Reshaping a minibinder against a bacterial ASCH domain protein

The target is an ASCH domain-containing protein from a Gammaproteobacteria bacterium: MNIEKFLQKASEAGVPPMSGGRLVARRLGSTHEMCDLLLGLVISEQKTCTYSLVELLEEEGGLLEPGDRIVFLGADRRPRCVVELDDCEQLAFDEVNERHTAGEGPAAREVRVWRKIHAAYWGKWLKSRGQEFHEQVPVMWQSFRLLYPRPDSPKEA

The starting binder has 65 residues: NELYERLMEEFLERIDELFEEFEKADDLDDDDPEENPKIFERLLKQIMKEGQKFMEKWRKYLKKQ

Modelled complex:
Amino acid sequence: MNIEKFLQKASEAGVPPMSGGRLVARRLGSTHEMCDLLLGLVISEQKTCTYSLVELLEEEGGLLEPGDRIVFLGADRRPRCVVELDDCEQLAFDEVNERHTAGEGPAAREVRVWRKIHAAYWGKWLKSRGQEFHEQVPVMWQSFRLLYPRPDSPKEA
Amino acid sequence: NELYERLMEEFLERIDELFEEFEKADDLDDDDPEENPKIFERLLKQIMKEGQKFMEKWRKYLKKQ
Repeated sequence: MNIEKFLQKASEAGVPPMSGGRLVARRLGSTHEMCDLLLGLVISEQKTCTYSLVELLEEEGGLLEPGDRIVFLGADRRPRCVVELDDCEQLAFDEVNERHTAGEGPAAREVRVWRKIHAAYWGKWLKSRGQEFHEQVPVMWQSFRLLYPRPDSPKEA
Repeated sequence: NELYERLMEEFLERIDELFEEFEKADDLDDDDPEENPKIFERLLKQIMKEGQKFMEKWRKYLKKQ
């Protein structure tokens, strides 16, 4: 399903139209299994934030603001969910603390674990571009709420 | 409180061991970009399992109090 048809289904499910702001599409994760794991956490509302390198956001059209929406894509670049940003904060990597990681899944809520995971992930990405990871690399913390698939009571039973 | 800190320390030590294993495997596959995402994915799955174990041990303690 392409993004246009996906957004049409979201609208039919009651997601309100945007009254302004930007809509962007982003892949969440790098492999099919990792994308499915991370998307599962977002769709079950266990993950309510994400992080991006500021450099990446600038290459992709600029930083995001509260009210903007993200369509998260799987590894096949097909849309899986839509979220709306509630809060955004640019900070150095070493400034990420428990307030930011509170929106991660159970293991990554511990800042020390979050740091190890993202240093490994972004370190590989930066190395592939001839750059080196450092503790002051600018990152964007983005807090969001799920719009589609529609969040509802866990079960009707 | 003291039990929580011991459990957290054990959790973090297991995480360090997992990253050491990951770094060894990642160095061996440095010239194979197709294998690097799979190695990282395996690490993430193991980290999630360790997080679940930590939370389960802590939850059992709380029920006994």

The target site includes a helical stretch carrying Val113, Ile117 and Tyr121, bordered by the positive side chains of Arg112, Lys116 and Lys124. A neighbouring loop supplies Pro106, Ala107 and Glu110, and another patch runs from Gly29 to Leu41.

The binder meets this site with two helices. In the first, Phe11, Ile15 and Phe19 cover hydrophobic surface, while Asp16 pairs with target Lys116. In the second, Phe40, Leu44 and Ile47 gather around target Ile117, and Glu41 hydrogen-bonds to target Thr31. All structures and outcomes here are computed, and none has been confirmed by experiment.

1. The first variant changes isoleucine 15 to threonine, phenylalanine 19 to tryptophan and lysine 45 to phenylalanine. Ile15 rests on target Val113, Phe19 lies against target Lys116 and Ile117, and Lys45 forms a salt bridge with target Glu33. With these mutations, the predicted affinity for the target falls. Thr15 only grazes Val113, Trp19 adds target Ala120, and Phe45 lies against target Glu33, Met34 and Leu37 with no salt bridge. Binder Leu44 and Ile47 also lose hydrophobic contacts. Looser central packing may be the cause, though no single mutation can be blamed, and the starting design remains the running best.

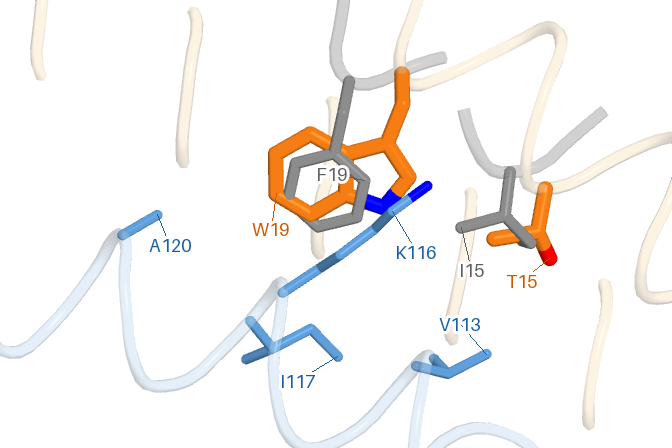
Isoleucine 15 to threonine and phenylalanine 19 to tryptophan near target Val113, Lys116, Ile117 and Ala120, with old side chains gray, new ones orange and target residues blue. Each close-up shows one of several predicted models, with close polar atoms joined by dashes; a bond that most other predictions lack is treated as absent in the text.

2. Isoleucine 47 to phenylalanine alters a second-helix residue that sits against target Ile117. Carrying this mutation, the modelled complex appears far less stable than the running best. The binder cannot be placed reliably, so its new contacts are unknown. A rigid aromatic ring may be too bulky for the space that isoleucine fills, and Ile47 stays.

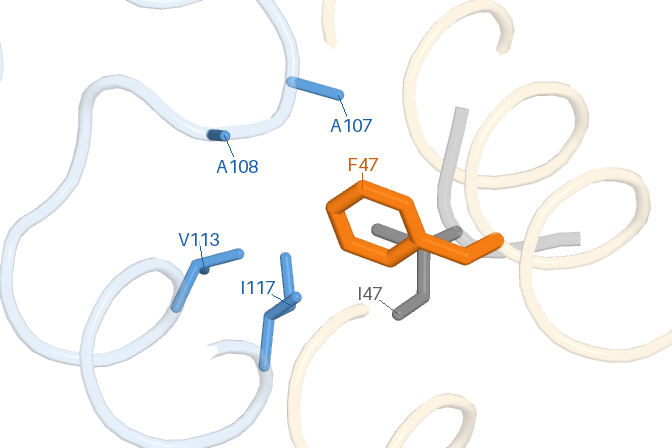
Isoleucine 47 to phenylalanine, with target Ala107, Val113 and Ile117.

3. Methionine 55 to glutamine changes a residue late in the second helix that has no lasting contact with the target. In predicted binding, this variant is improved. Gln55 settles against target Pro106, and its polar amide may suit this edge of the interface better than methionine does. The mutation is carried forward.

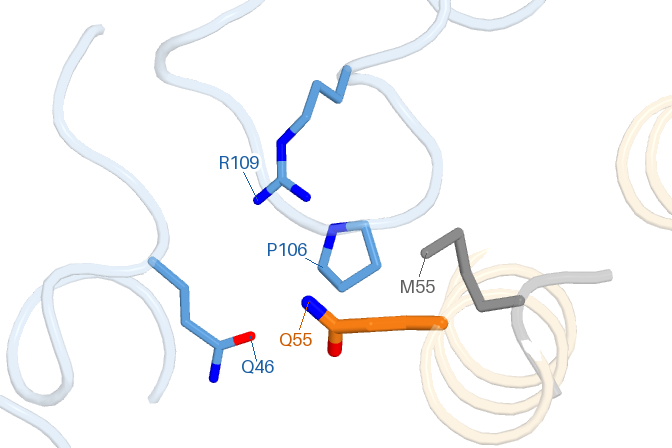
Methionine 55 to glutamine, with target Gln46, Pro106 and Arg109.

4. Methionine 8 to tyrosine replaces a first-helix side chain that leans on target Glu110. With tyrosine here, the computed affinity falls sharply. Tyr8 keeps the contact and adds a hydrogen bond to Glu110, so the contacts do not explain the loss. An extra hydrogen bond is no guarantee of a better design, and Met8 stays.

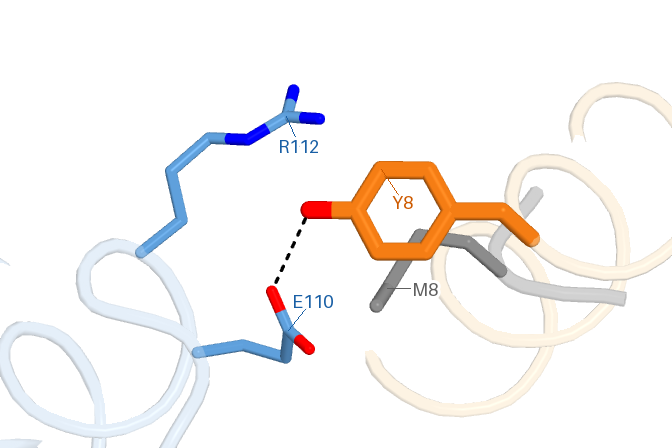
Methionine 8 to tyrosine, beside target Glu110 and Arg112.

5. Phenylalanine 11 to aspartate removes a first-helix ring that covers target Ala107 and Val113. The modelled complex appears much less stable than the running best, and no dependable binding arrangement emerges. Aspartate probably gives up hydrophobic packing while bringing a charge to nonpolar surface, where shedding water is costly. Phe11 is kept.

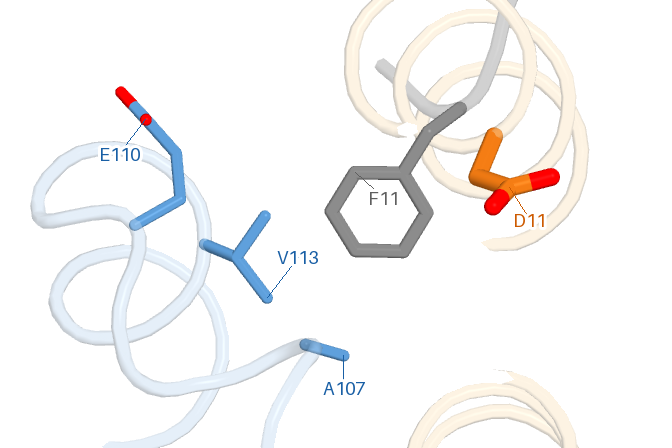
Phenylalanine 11 to aspartate, with target Ala107, Glu110 and Val113.

6. Phenylalanine 19 to tyrosine adds a hydroxyl to the ring lying on target Lys116 and Ile117. Predicted binding is greatly impaired. Tyr19 hydrogen-bonds to the backbone of Lys116 and touches target Ala120, but leaves Ile117. Although new contacts form near the binder's N-terminus, Phe11 loses target Ala107 and binder Met48 loses target Leu41. Accommodating the hydroxyl may pull the binder off its hydrophobic footing, so Phe19 stays.

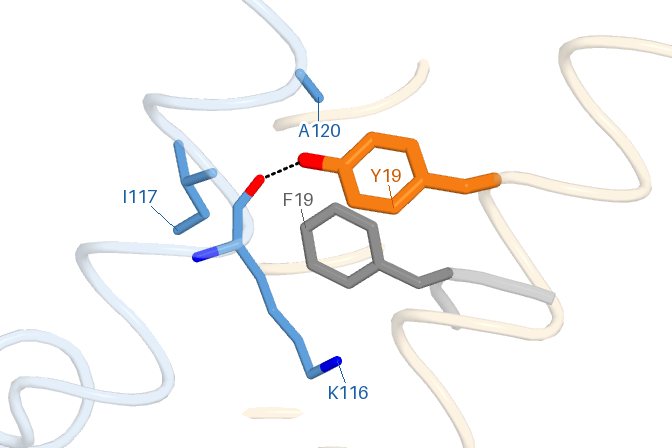
Phenylalanine 19 to tyrosine, with target Lys116, Ile117 and Ala120.

7. Asparagine 36 to tryptophan enlarges a residue at the start of the second helix that touches target Lys124. With this mutation, the expected affinity rises. Trp36 lies against both Lys124 and target Tyr121, and its broad ring plausibly suits the lysine's hydrocarbon stem and the neighbouring aromatic. The variant becomes the running best even though binder Asp26 loses its salt bridge to Lys124 and Phe40 loses target Ala120.

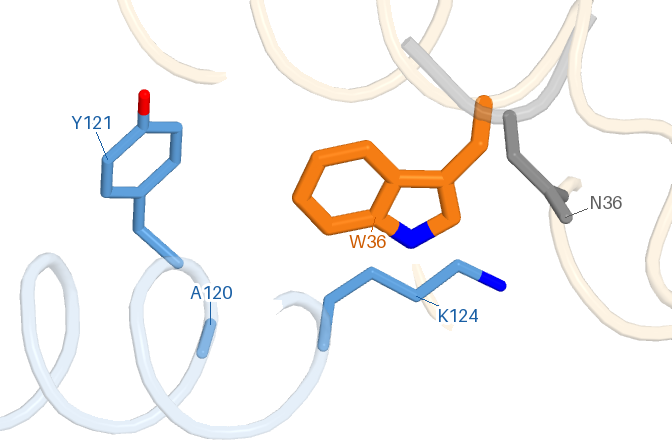
Asparagine 36 to tryptophan, with target Ala120, Tyr121 and Lys124.

8. Glutamine 46 to alanine trims a second-helix residue with no consistent target contact. The modelled complex appears about as stable as the running best. Ala46 does not engage the target either, which probably explains the indifference, and the mutation is not adopted.

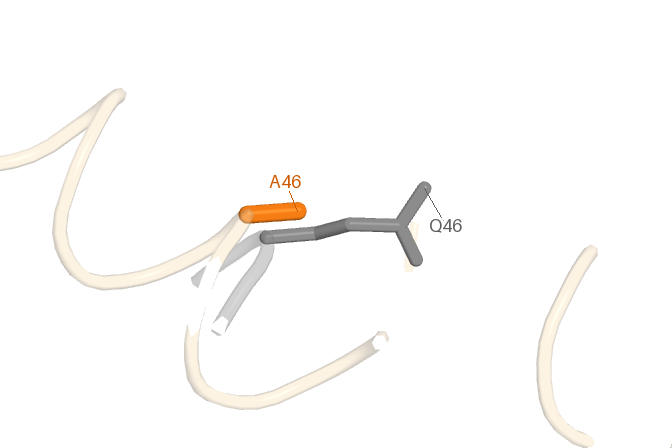
Glutamine 46 to alanine, with no target residue near enough to be drawn.

9. Leucine 12 to aspartate puts a charge where the first helix rests on target Arg112. Binding-wise, the variant is predicted to be impaired. Asp12 forms a salt bridge with Arg112 but also sits near the like charge of target Glu110, and binder Asp16 switches from target Lys116 to Arg112. Repulsion and the rearranged pairing may outweigh the new bridge. Leu12 is retained.

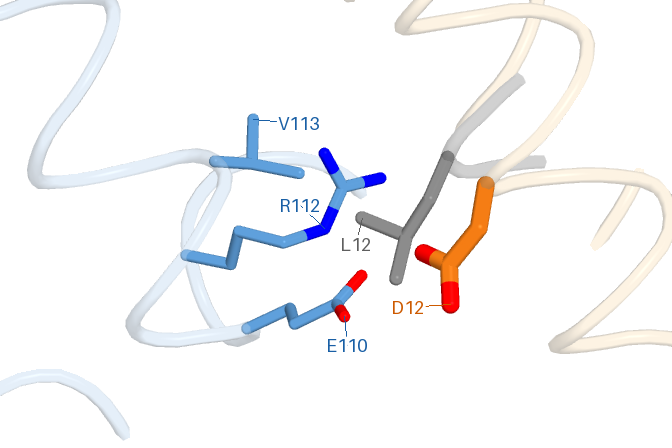
Leucine 12 to aspartate, with target Glu110, Arg112 and Val113.

10. Three second-helix mutations come together: proline 37 to isoleucine, lysine 45 to alanine and glutamate 56 to serine. Pro37 grazes target Ser30, Lys45 pairs with target Glu33 and touches target Leu37, and Glu56 has no regular partner on the target. With all three, the predicted affinity rises. Ile37 reaches target Tyr121, Ala45 only brushes the surface, Ser56 stays unengaged, and binder Met48 gains target Met34. Added hydrophobic packing may more than repay the lost salt bridge, but the contributions cannot be separated. All three are carried forward.

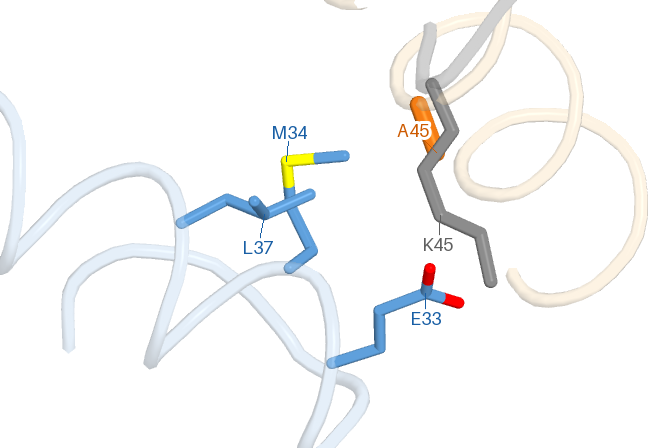
Lysine 45 to alanine, with target Glu33, Met34 and Leu37.

11. Phenylalanine 11 to valine swaps the ring on target Ala107 and Val113 for a small hydrophobic group. The computed complex appears less stable than the running best. Val11 holds no persistent contact, suggesting that this position needs reach as well as nonpolar character. Phe11 stays.

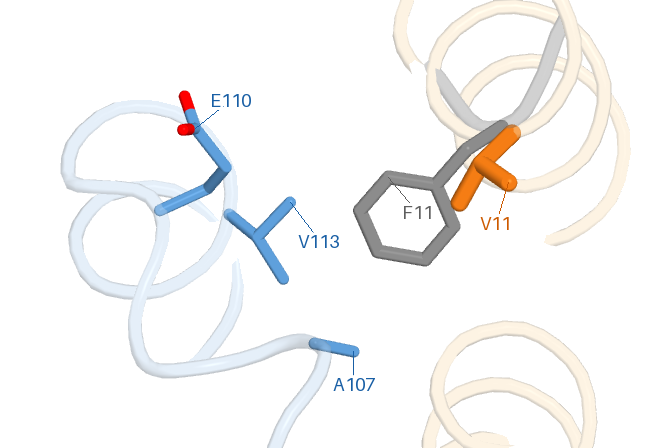
Phenylalanine 11 to valine, with target Ala107, Glu110 and Val113.

12. Glutamine 52 to asparagine shortens a second-helix side chain that just brushes target Pro106. Predicted binding is essentially unchanged. Asn52 makes the same glancing contact, which probably contributes little with either amide, and Gln52 is kept.

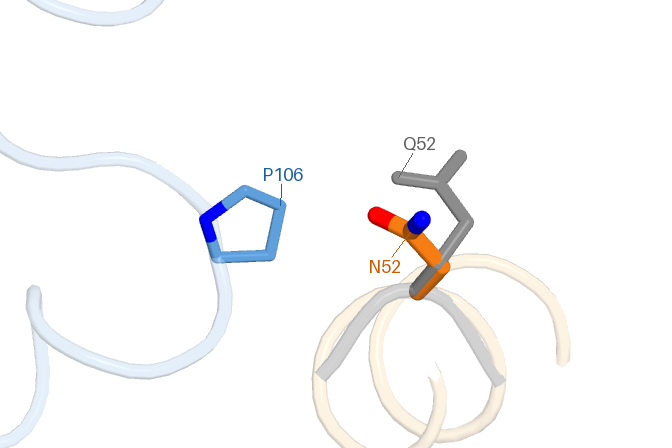
Glutamine 52 to asparagine, beside target Pro106.

13. Methionine 8 to arginine brings a positive charge to the position leaning on target Glu110. With arginine, the modelled affinity stays about where it was. Arg8 preserves the packing and adds a salt bridge to Glu110, while binder Asp16 and Asp30 gain bridges too. Such pairs may yield little because water competes for the charges. The running best keeps Met8.

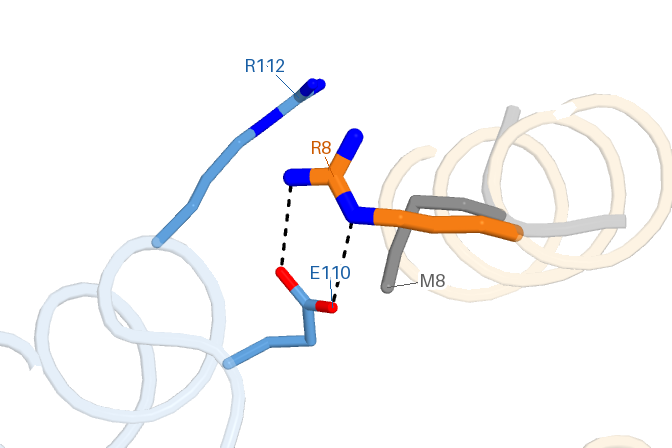
Methionine 8 to arginine, beside target Glu110 and Arg112.

14. Lysine 57 to arginine alters a second-helix residue that makes no sustained contact with the target. The predicted complex appears about as stable as the running best. Arg57 has the same charge and likewise finds no target partner, so little effect is to be expected. Lys57 remains.

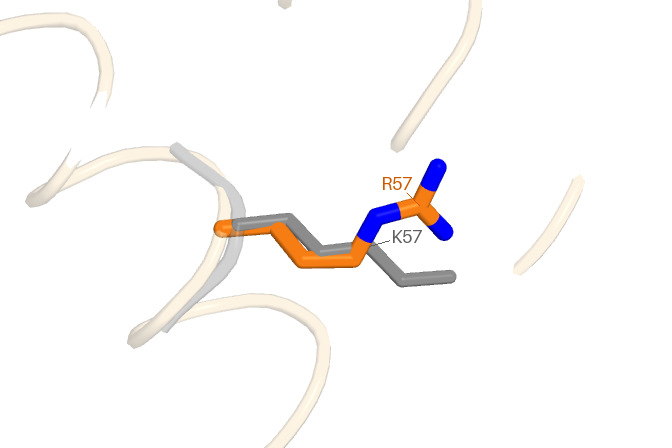
Lysine 57 to arginine, with no target residue near enough to be drawn.

15. This variant combines methionine 8 to valine, glutamate 41 to aspartate and methionine 48 to glutamine. Met8 touches target Glu110, Glu41 hydrogen-bonds to target Ser30 and Thr31, including both backbones, and Met48 covers target Met34, Leu37 and Leu41. In computed binding, the variant is impaired. Val8 keeps its contact, Asp41 loses the bond to the Ser30 backbone, and Gln48 only skims Leu41 and target Ala107. Binder Ile37 also leaves target Tyr121. Uncovering the hydrophobic patch and shortening the acid are both plausible causes, though neither is tested alone. None of the mutations is kept.

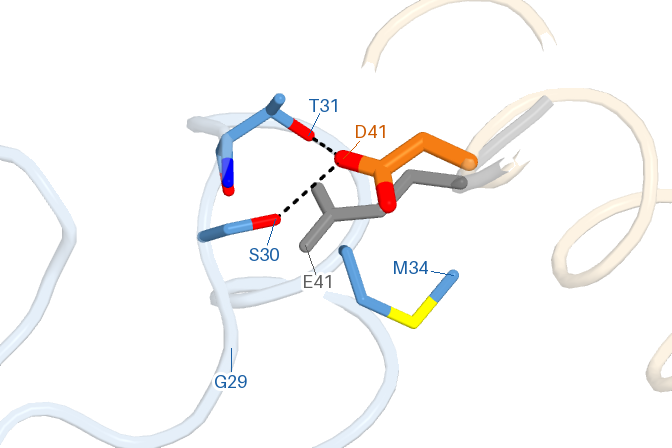
Glutamate 41 to aspartate, with target Gly29, Ser30, Thr31 and Met34.

16. Phenylalanine 19 to tyrosine is joined by phenylalanine 40 to serine and glutamate 41 to arginine. On the target, Phe19 contacts Lys116 and Ile117, Phe40 contacts Ile117 and Tyr121, and Glu41 holds Ser30 and Thr31. With these mutations, the predicted affinity falls steeply, and the binder has no trustworthy placement. Tyr19 is already unfavorable alone, and losing a ring and reversing a charge may add to the damage. The running best stands.

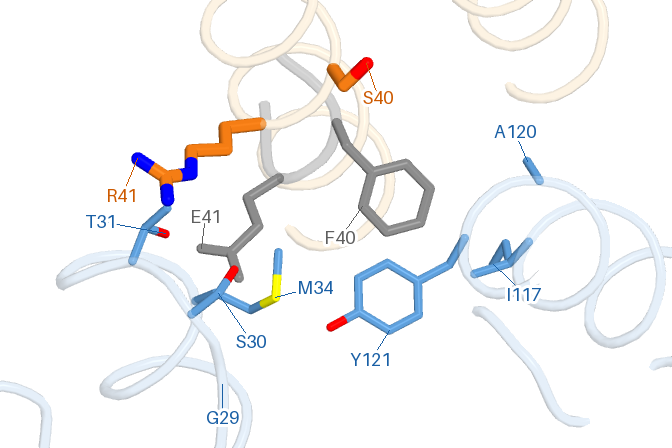
Glutamate 41 to arginine and phenylalanine 40 to serine, with target Ser30, Thr31, Met34, Ile117 and Tyr121.

The best design overall is variant 10, which differs from the start by Trp36, Ile37, Ala45, Gln55 and Ser56. It is predicted to bind far better than the starting design, and its interface is modelled with confidence.

Its sequence is: NELYERLMEEFLERIDELFEEFEKADDLDDDDPEEWIKIFERLLAQIMKEGQKFQSKWRKYLKKQ

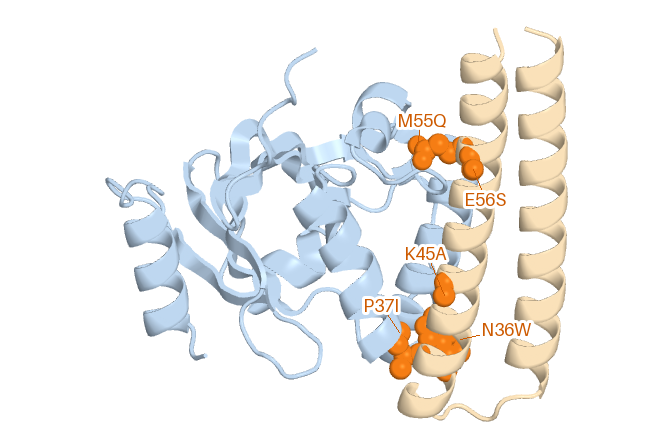
The whole final complex, with the target pale blue, the binder pale orange and the side chains that differ from the start as orange spheres.

Against this target, the predictions favor a closely fitted hydrophobic center, with binder Phe11, Ile15, Phe19, Phe40, Leu44 and Ile47 covering target Ala107, Val113, Ile117 and Tyr121. The clearest evidence is for phenylalanine at 11 and 19 and isoleucine at 47, where every single substitution tried fares worse.

Around that center, they favor tryptophan at 36 against target Tyr121 and Lys124, and glutamine at 55 beside target Pro106. Combined mutations give less direct support for a hydrophobic residue at 37, glutamate at 41 to reach target Ser30 and Thr31, and methionine at 48 over target Met34, Leu37 and Leu41. Position 8 accepts flexible methionine or arginine, and the substitutions tried at 46, 52 and 57 matter little.

The predictions argue against a small or charged residue at 11, tyrosine at 8 or 19, phenylalanine at 47, and aspartate at 12 near target Glu110. They give no reason to trade well-fitted hydrophobic packing for an extra hydrogen bond or salt bridge.